The target was an aspartyl-phosphate phosphatase of the Spo0E family, from Bacillaceae.

Target sequence: MTTGTSLEIQIEQLRKKMYHAYENNESYDHIIKISQKLDDLLNKLDNLKKTHKLNEKSGGRLYR

Starting minibinder sequence: SNMTKRDAKKAKKSMRKRAKKIGDPKAKMFIRLIIKIINLLLGLPPDDGDGDADADADAEAPDDVVMLVNLAMAFLNHFAAQ

In silico complex, binder last:
Amino acid sequence: MTTGTSLEIQIEQLRKKMYHAYENNESYDHIIKISQKLDDLLNKLDNLKKTHKLNEKSGGRLYR
Amino acid sequence: SNMTKRDAKKAKKSMRKRAKKIGDPKAKMFIRLIIKIINLLLGLPPDDGDGDADADADAEAPDDVVMLVNLAMAFLNHFAAQ
Repeated sequence: MTTGTSLEIQIEQLRKKMYHAYENNESYDHIIKISQKLDDLLNKLDNLKKTHKLNEKSGGRLYR
Repeated sequence: SNMTKRDAKKAKKSMRKRAKKIGDPKAKMFIRLIIKIINLLLGLPPDDGDGDADADADAEAPDDVVMLVNLAMAFLNHFAAQ
């Protein structure tokens, strides 16, 4: 199921991809493009956190 | 690397100052994103002041935070040379 946990894994993987690009001296243009995707995922995670606040009566915390 | 969490927070302040001088909106947003990720990895809120993590300030910063600081500083130095 695609949840906050799955999104957190995607964020970690993309962050590591950005580190790898930096370590291999890839262009700053490429690193910026990776960072834009990462920002998109972080915004999605924030949105899921707001949804979980509205649904906390069910008791689940899928993500901290 | 032997960067402390205090060093990382000091680097964030420098990044914020230098980012204000960047005219290119994509480059400015890149630095802001790096700061957001550093806050996340240090367990700090995105808009946190300087005080909340001082109890751990001498602790070694995570390797990911060190990498992000190095990346941001290299990026800022590159754009200053333009």

Every structure and binding outcome here was computed, and none was measured.

The first candidate carried Leu71Phe, in the binder's third helix, where the leucine lay against the target's Met18, Tyr22 and Ile31. Predicted affinity fell, and the starting design remained the parent, the best design so far. Phenylalanine reached the same residues, but neighboring contacts slipped, including that of binder Ile34 with target Met18. The larger, rigid ring probably crowded the interface.

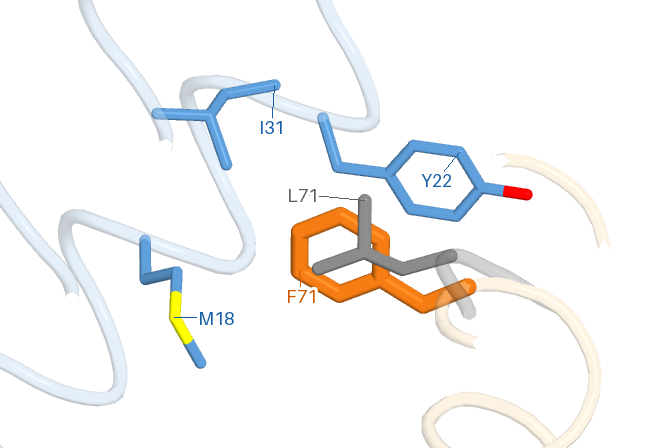
Leu71Phe beside target Met18, Tyr22 and Ile31, with the old side chain gray, the new one orange and target residues blue. Each close-up shows one of several predicted models, with close polar atoms joined by dashes; a bond that most other predictions lack is treated as absent in the text.

Next, Leu68Met and Leu71Pro together replaced a leucine resting on target Tyr19 and the one facing target Met18, Tyr22 and Ile31. The pair was predicted to impair binding severely. No reliable placement of the binder emerged. Proline, which interrupts a helix's backbone hydrogen bonds, was the likelier culprit, though neither mutation was tested alone.

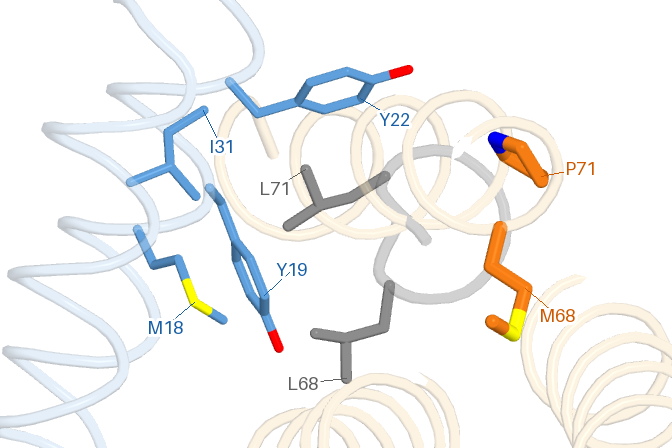
Leu71Pro and Leu68Met, laid onto the parent's pose, with target Met18, Tyr19, Tyr22 and Ile31.

Ala74Ser added a hydroxyl to a small third-helix residue that touched target Tyr22. Predicted affinity held about level, and the alanine stayed. Serine kept that contact and formed hydrogen bonds to target Tyr28, which may only have repaid the cost of taking the hydroxyl out of water.

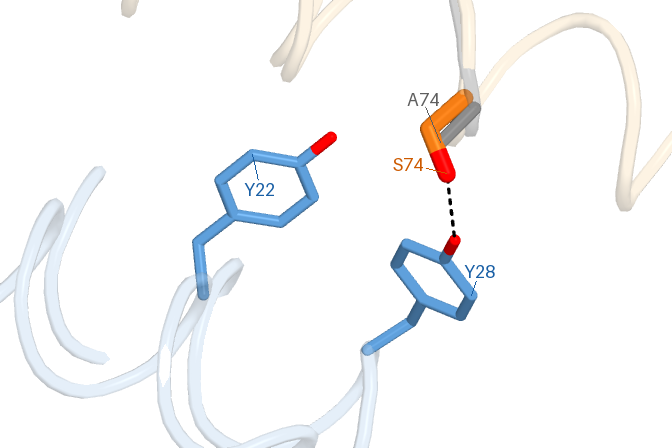
Ala74Ser with target Tyr22 and Tyr28.

In the second helix, Leu33Gln changed a residue that sat against the target's Ser35 and Asp39. Predicted affinity fell sharply. The modelled complex was too uncertain to show new contacts, but glutamine's long, flexible side chain may have put its amide where it could not find a partner.

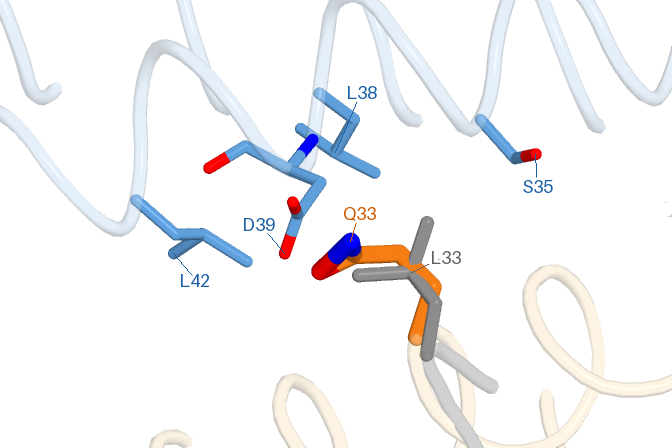
Leu33Gln with target Ser35, Leu38, Asp39 and Leu42.

Phe75Val removed a third-helix ring that leaned on target Tyr28 and Ile32. This mutation was predicted to improve binding, and the candidate became the parent. Valine touched only Tyr28, but binder Ala74 now reached that tyrosine too, and binder Phe79 took over target Ile32. Although binder Ile34 lost target Met18, the smaller side chain apparently let the end of the helix settle more snugly.

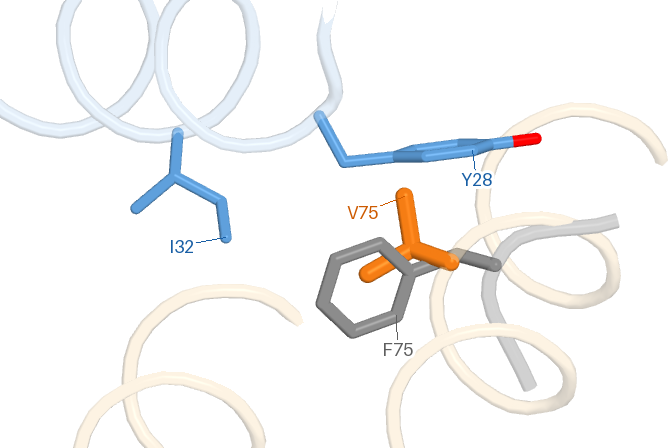
Phe75Val with target Tyr28 and Ile32.

On this new parent, Leu71Phe again replaced the leucine nestled among target Met18, Tyr22 and Ile31. Predicted affinity fell steeply. The ring added target Tyr19 to those contacts, while binder Phe30, Asp64 and Met67 lost their packing against target Ile31, Tyr19 and Tyr22, respectively. As before, extra bulk seemed to push its neighbors out of place.

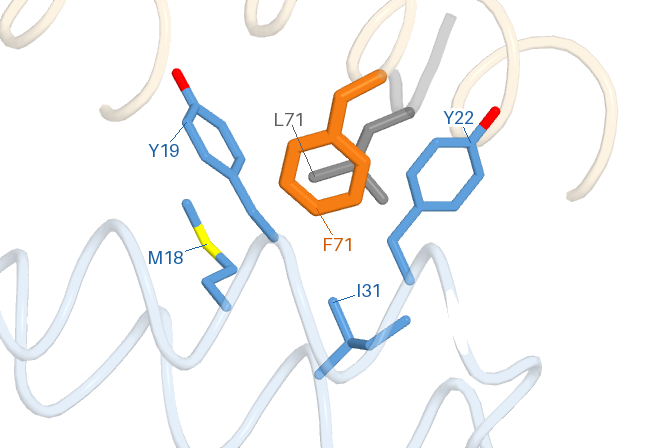
Leu71Phe with target Met18, Tyr19, Tyr22 and Ile31.

Another candidate combined Leu40Tyr with Asp64Ile. Leu40, in the second helix, only grazed target Leu42, while Asp64, in the third, formed a salt bridge with target Arg15 and lay against target Tyr19. The result was a large fall in predicted affinity, with no trustworthy bound arrangement. Either the lost charge pair or the added tyrosine bulk could have been responsible.

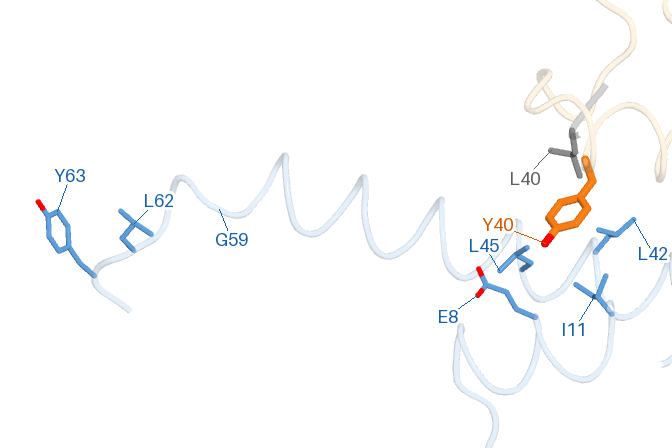
Leu40Tyr with nearby target residues, including Ile11, Leu42, Leu45 and Tyr63.

Near the end of the third helix, Phe79Leu altered the residue now covering target Ile32. Predicted binding was essentially unchanged, so the parent stood. Leucine still covered Ile32, joined by binder Val75, while binder Phe30 lost target Ile31. A hydrophobic side chain appeared sufficient here, with or without a ring.

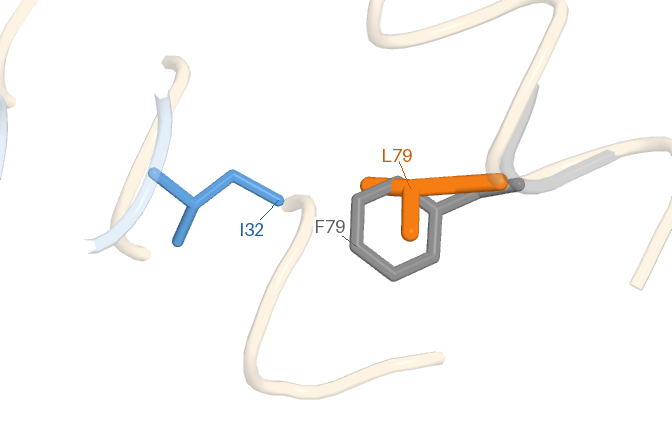
Phe79Leu with target Ile32.

Asp64Leu and Leu71Val then changed both the aspartate that engaged target Arg15 and Tyr19 and the leucine that met target Met18, Tyr22 and Ile31. Together they were predicted to impair binding greatly. The binder shifted, leaving Leu64 against Arg15 without a salt bridge and Val71 touching only Tyr22. Binder Lys26 gained contacts, including a salt bridge to target Asp29, but binder Phe30, Leu33 and Lys36 each lost some. Removing the charge, shortening residue 71, or both may have unseated the helices.

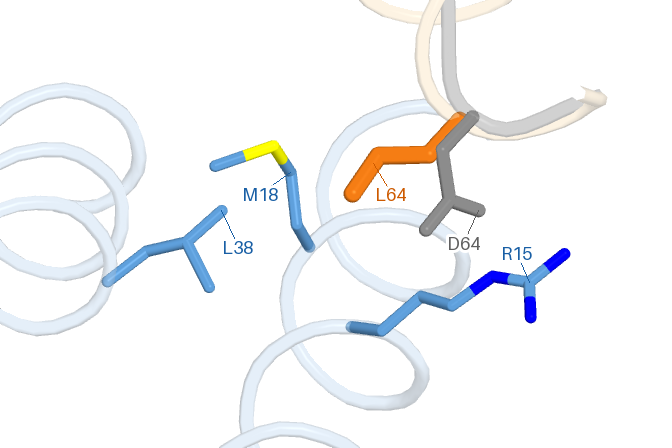
Asp64Leu, with the old binder laid onto the new pose, beside target Arg15, Met18 and Leu38.

Phe30Ser took away a second-helix ring that lay across target Ile31 and Ser35. Predicted affinity fell far below the parent's. Serine scarcely reached target Ile32 and Ser35, and binder Lys36 lost its hydrogen bond to target Asn43. A small polar residue presumably could not cover this largely hydrophobic patch.

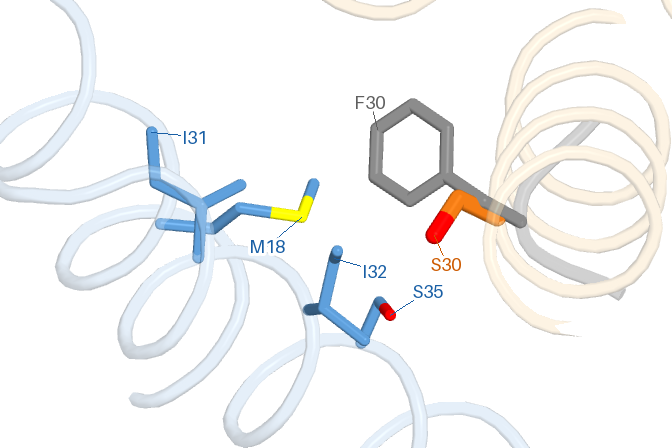
Phe30Ser with target Met18, Ile31, Ile32 and Ser35.

Leu33Met came paired with Lys36Phe, also in the second helix. The leucine had contacted target Ser35, Leu38 and Asp39; the lysine had made a salt bridge to Asp39, rested on target Leu42 and hydrogen-bonded to target Asn43. Predicted affinity fell heavily. Methionine kept the leucine's contacts and added target Met18, while phenylalanine lay against target Leu42 and Asp46. Trading polar bonds for a ring beside acidic residues may have been costly, but so may methionine's length.

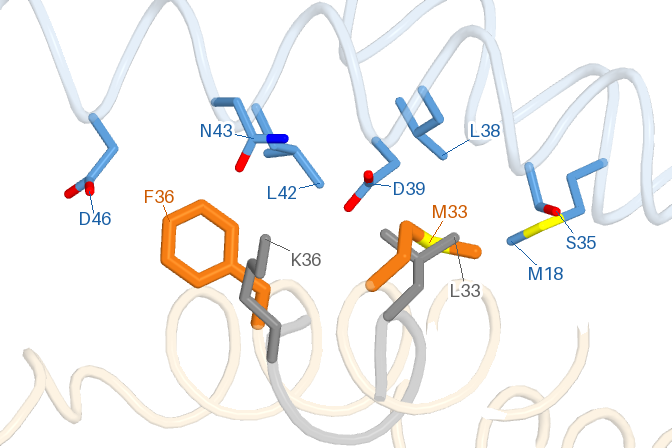
Leu33Met and Lys36Phe with target Met18, Ser35, Leu38, Asp39, Leu42, Asn43 and Asp46.

Leu40Val shortened the residue that just brushed target Leu42. It was predicted to impair binding. Valine made no consistent contact with the target, although binder Phe30 gained target Ile32. These small changes did not readily explain the result; valine's weaker preference for helices might have contributed.

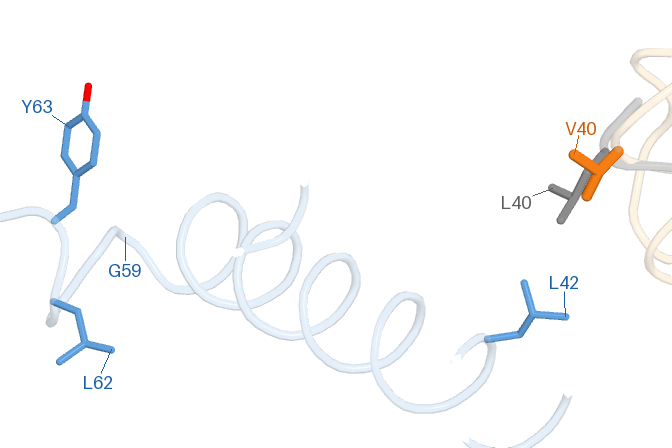
Leu40Val with target Leu42, Gly59, Leu62 and Tyr63.

Met67Arg placed a charge in the third helix, where methionine had spanned target Tyr19, Tyr22 and Glu23. Predicted affinity hardly moved, and the mutation was not kept. Arginine retained Tyr19 and formed a salt bridge with Glu23, but left Tyr22, while binder Phe30 and Leu71 both lost target Ile31. The new charge pair and the lost packing plausibly cancelled.

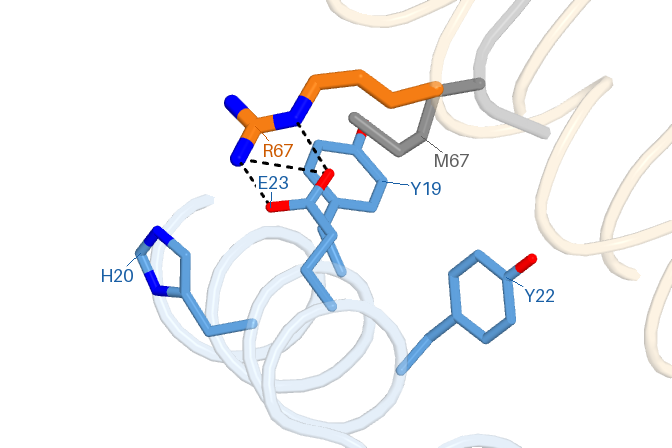
Met67Arg with target Tyr19, His20, Tyr22 and Glu23.

Ile37Leu and Leu71Ile exchanged isomers on both contacting helices. Ile37, in the second, had touched target Leu38 and Leu42, and Leu71 had touched target Met18, Tyr22 and Ile31. Predicted affinity rose, and both mutations passed into the new parent. Leu37 now met target Arg15 and Leu42, Ile71 met target Tyr19 and Tyr22, and binder Leu41 also reached Arg15. Different branching at the same size probably refined the fit, though neither mutation could be credited separately.

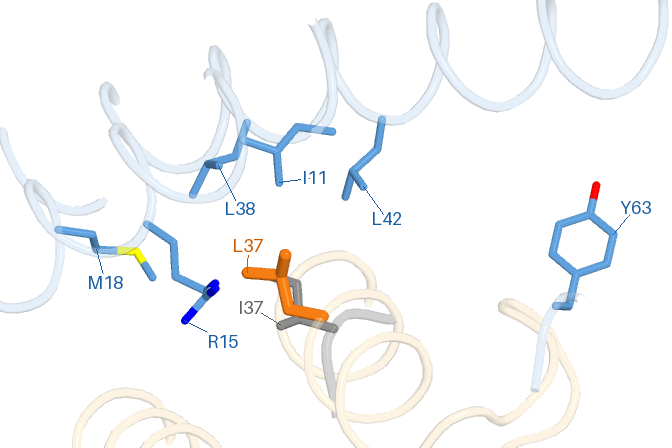
Ile37Leu with target Ile11, Arg15, Met18, Leu38, Leu42 and Tyr63.

Leu33Thr put a small polar residue in place of the leucine facing target Ser35, Leu38 and Asp39. The change was predicted to improve binding and was carried forward. Threonine preserved those contacts and added a hydrogen bond to Asp39, while binder Ile34 regained target Met18. Unlike the longer glutamine, it seemed to offer a polar group at a suitable distance while remaining compact enough to pack.

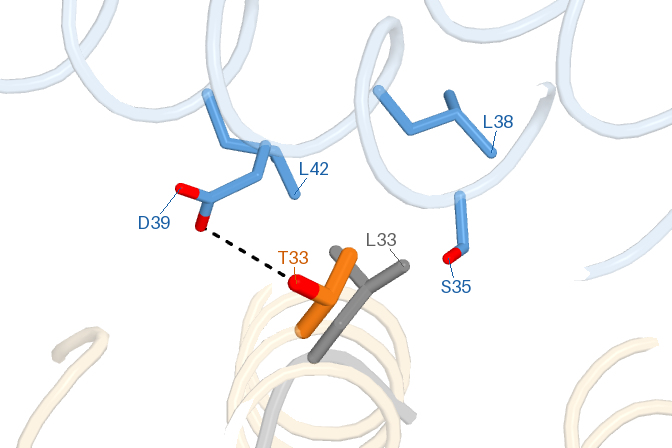
Leu33Thr with target Ser35, Leu38, Asp39 and Leu42.

Lys36Leu, made on the Thr33 parent, removed the lysine that bonded to target Asp39 and Asn43 and lay along target Leu42. Predicted affinity stayed much the same, and the lysine was retained. Leucine kept only Leu42. Elsewhere, binder Ile34 and Leu40 parted from target Met18 and Leu45, and binder Asp64 lost a hydrogen bond to target Tyr19. The lysine's polar bonds thus looked dispensable here, perhaps because Thr33 now engaged Asp39.

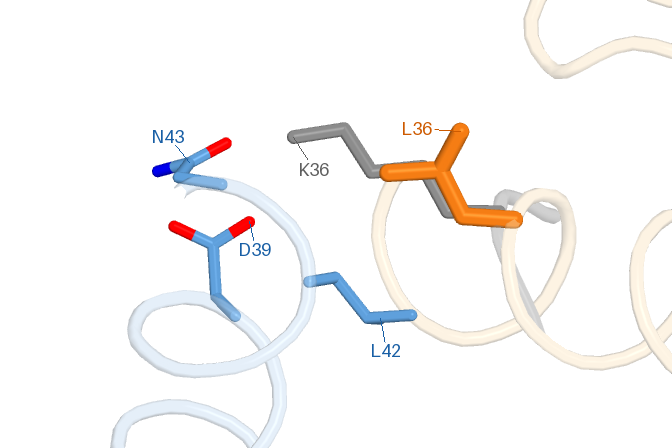
Lys36Leu with target Asp39, Leu42 and Asn43.

Leu41Gln changed the second-helix leucine that leaned against target Arg15. There was little difference in predicted binding, and the parent stood. Glutamine only skimmed the arginine, and binder Leu40 lost target Leu45, suggesting that these contacts contributed little.

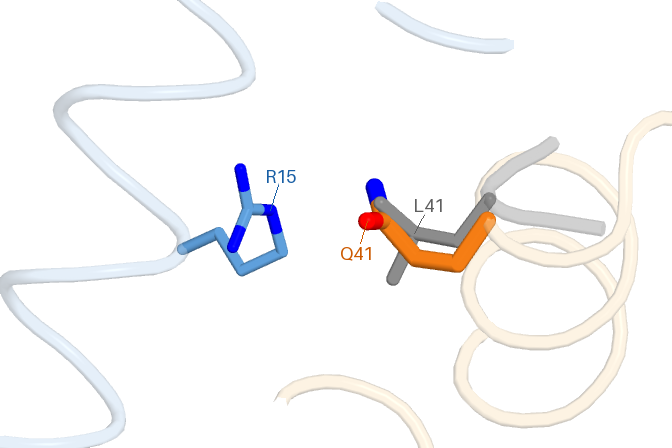
Leu41Gln with target Arg15.

Asp64Asn neutralized the aspartate that formed a salt bridge with target Arg15 and hydrogen bonds with target Tyr19. Predicted affinity was about equal to the parent's, so the aspartate stayed. Asparagine hydrogen-bonded to Arg15, touched both residues and kept a backbone hydrogen bond with Tyr19. A similarly shaped polar group could apparently stand in for the charge.

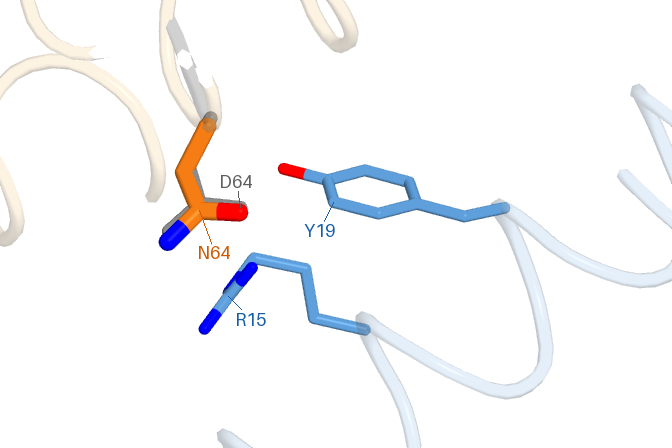
Asp64Asn with target Arg15 and Tyr19.

The best design overall carried Leu33Thr, Ile37Leu, Leu71Ile and Phe75Val. Its interface was modelled with confidence, and its predicted affinity was far above that of the start.

Final sequence: SNMTKRDAKKAKKSMRKRAKKIGDPKAKMFIRTIIKLINLLLGLPPDDGDGDADADADAEAPDDVVMLVNIAMAVLNHFAAQ

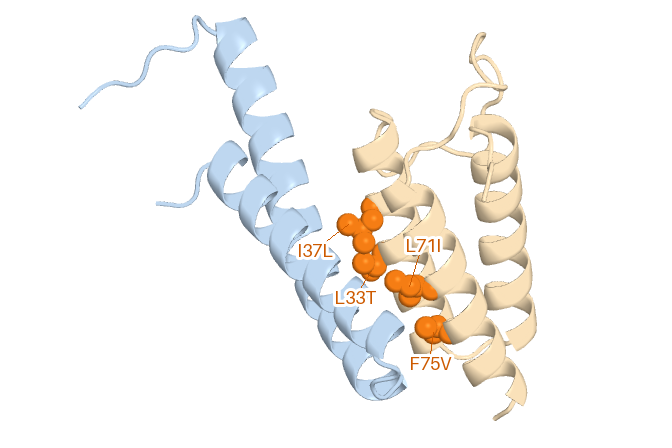
The whole final complex, with the target pale blue, the binder pale orange and side chains that differ from the start as orange spheres.

Against this target, the predictions favored two helices with closely fitted hydrophobic side chains and a few polar partners. On the binder's second helix, that meant a large hydrophobic residue, Phe30, over target Ile31, Ile32 and Ser35, and a compact hydrogen-bond donor, Thr33, beside target Asp39. Leucines at binder positions 37 and 40 covered target Leu38, Leu42 and Leu45.

On the third helix, they favored aspartate or asparagine at 64 for target Arg15 and Tyr19, and a medium aliphatic residue at 71 against target Tyr22, with isoleucine doing best in the company of Leu37. Valine was preferred to phenylalanine at 75, beside target Tyr28. Binder positions 36, 41, 67, 74 and 79 each accepted a substitution with little predicted effect, and an extra hydrogen bond or salt bridge did not guarantee a gain.

The predictions disfavored phenylalanine at 71, serine at 30, glutamine at 33 and valine at 40. They also disfavored candidates with proline or valine at 71, a hydrophobic residue at 64, or Met33 with Phe36, although those changes appeared only in pairs and their individual costs remained uncertain.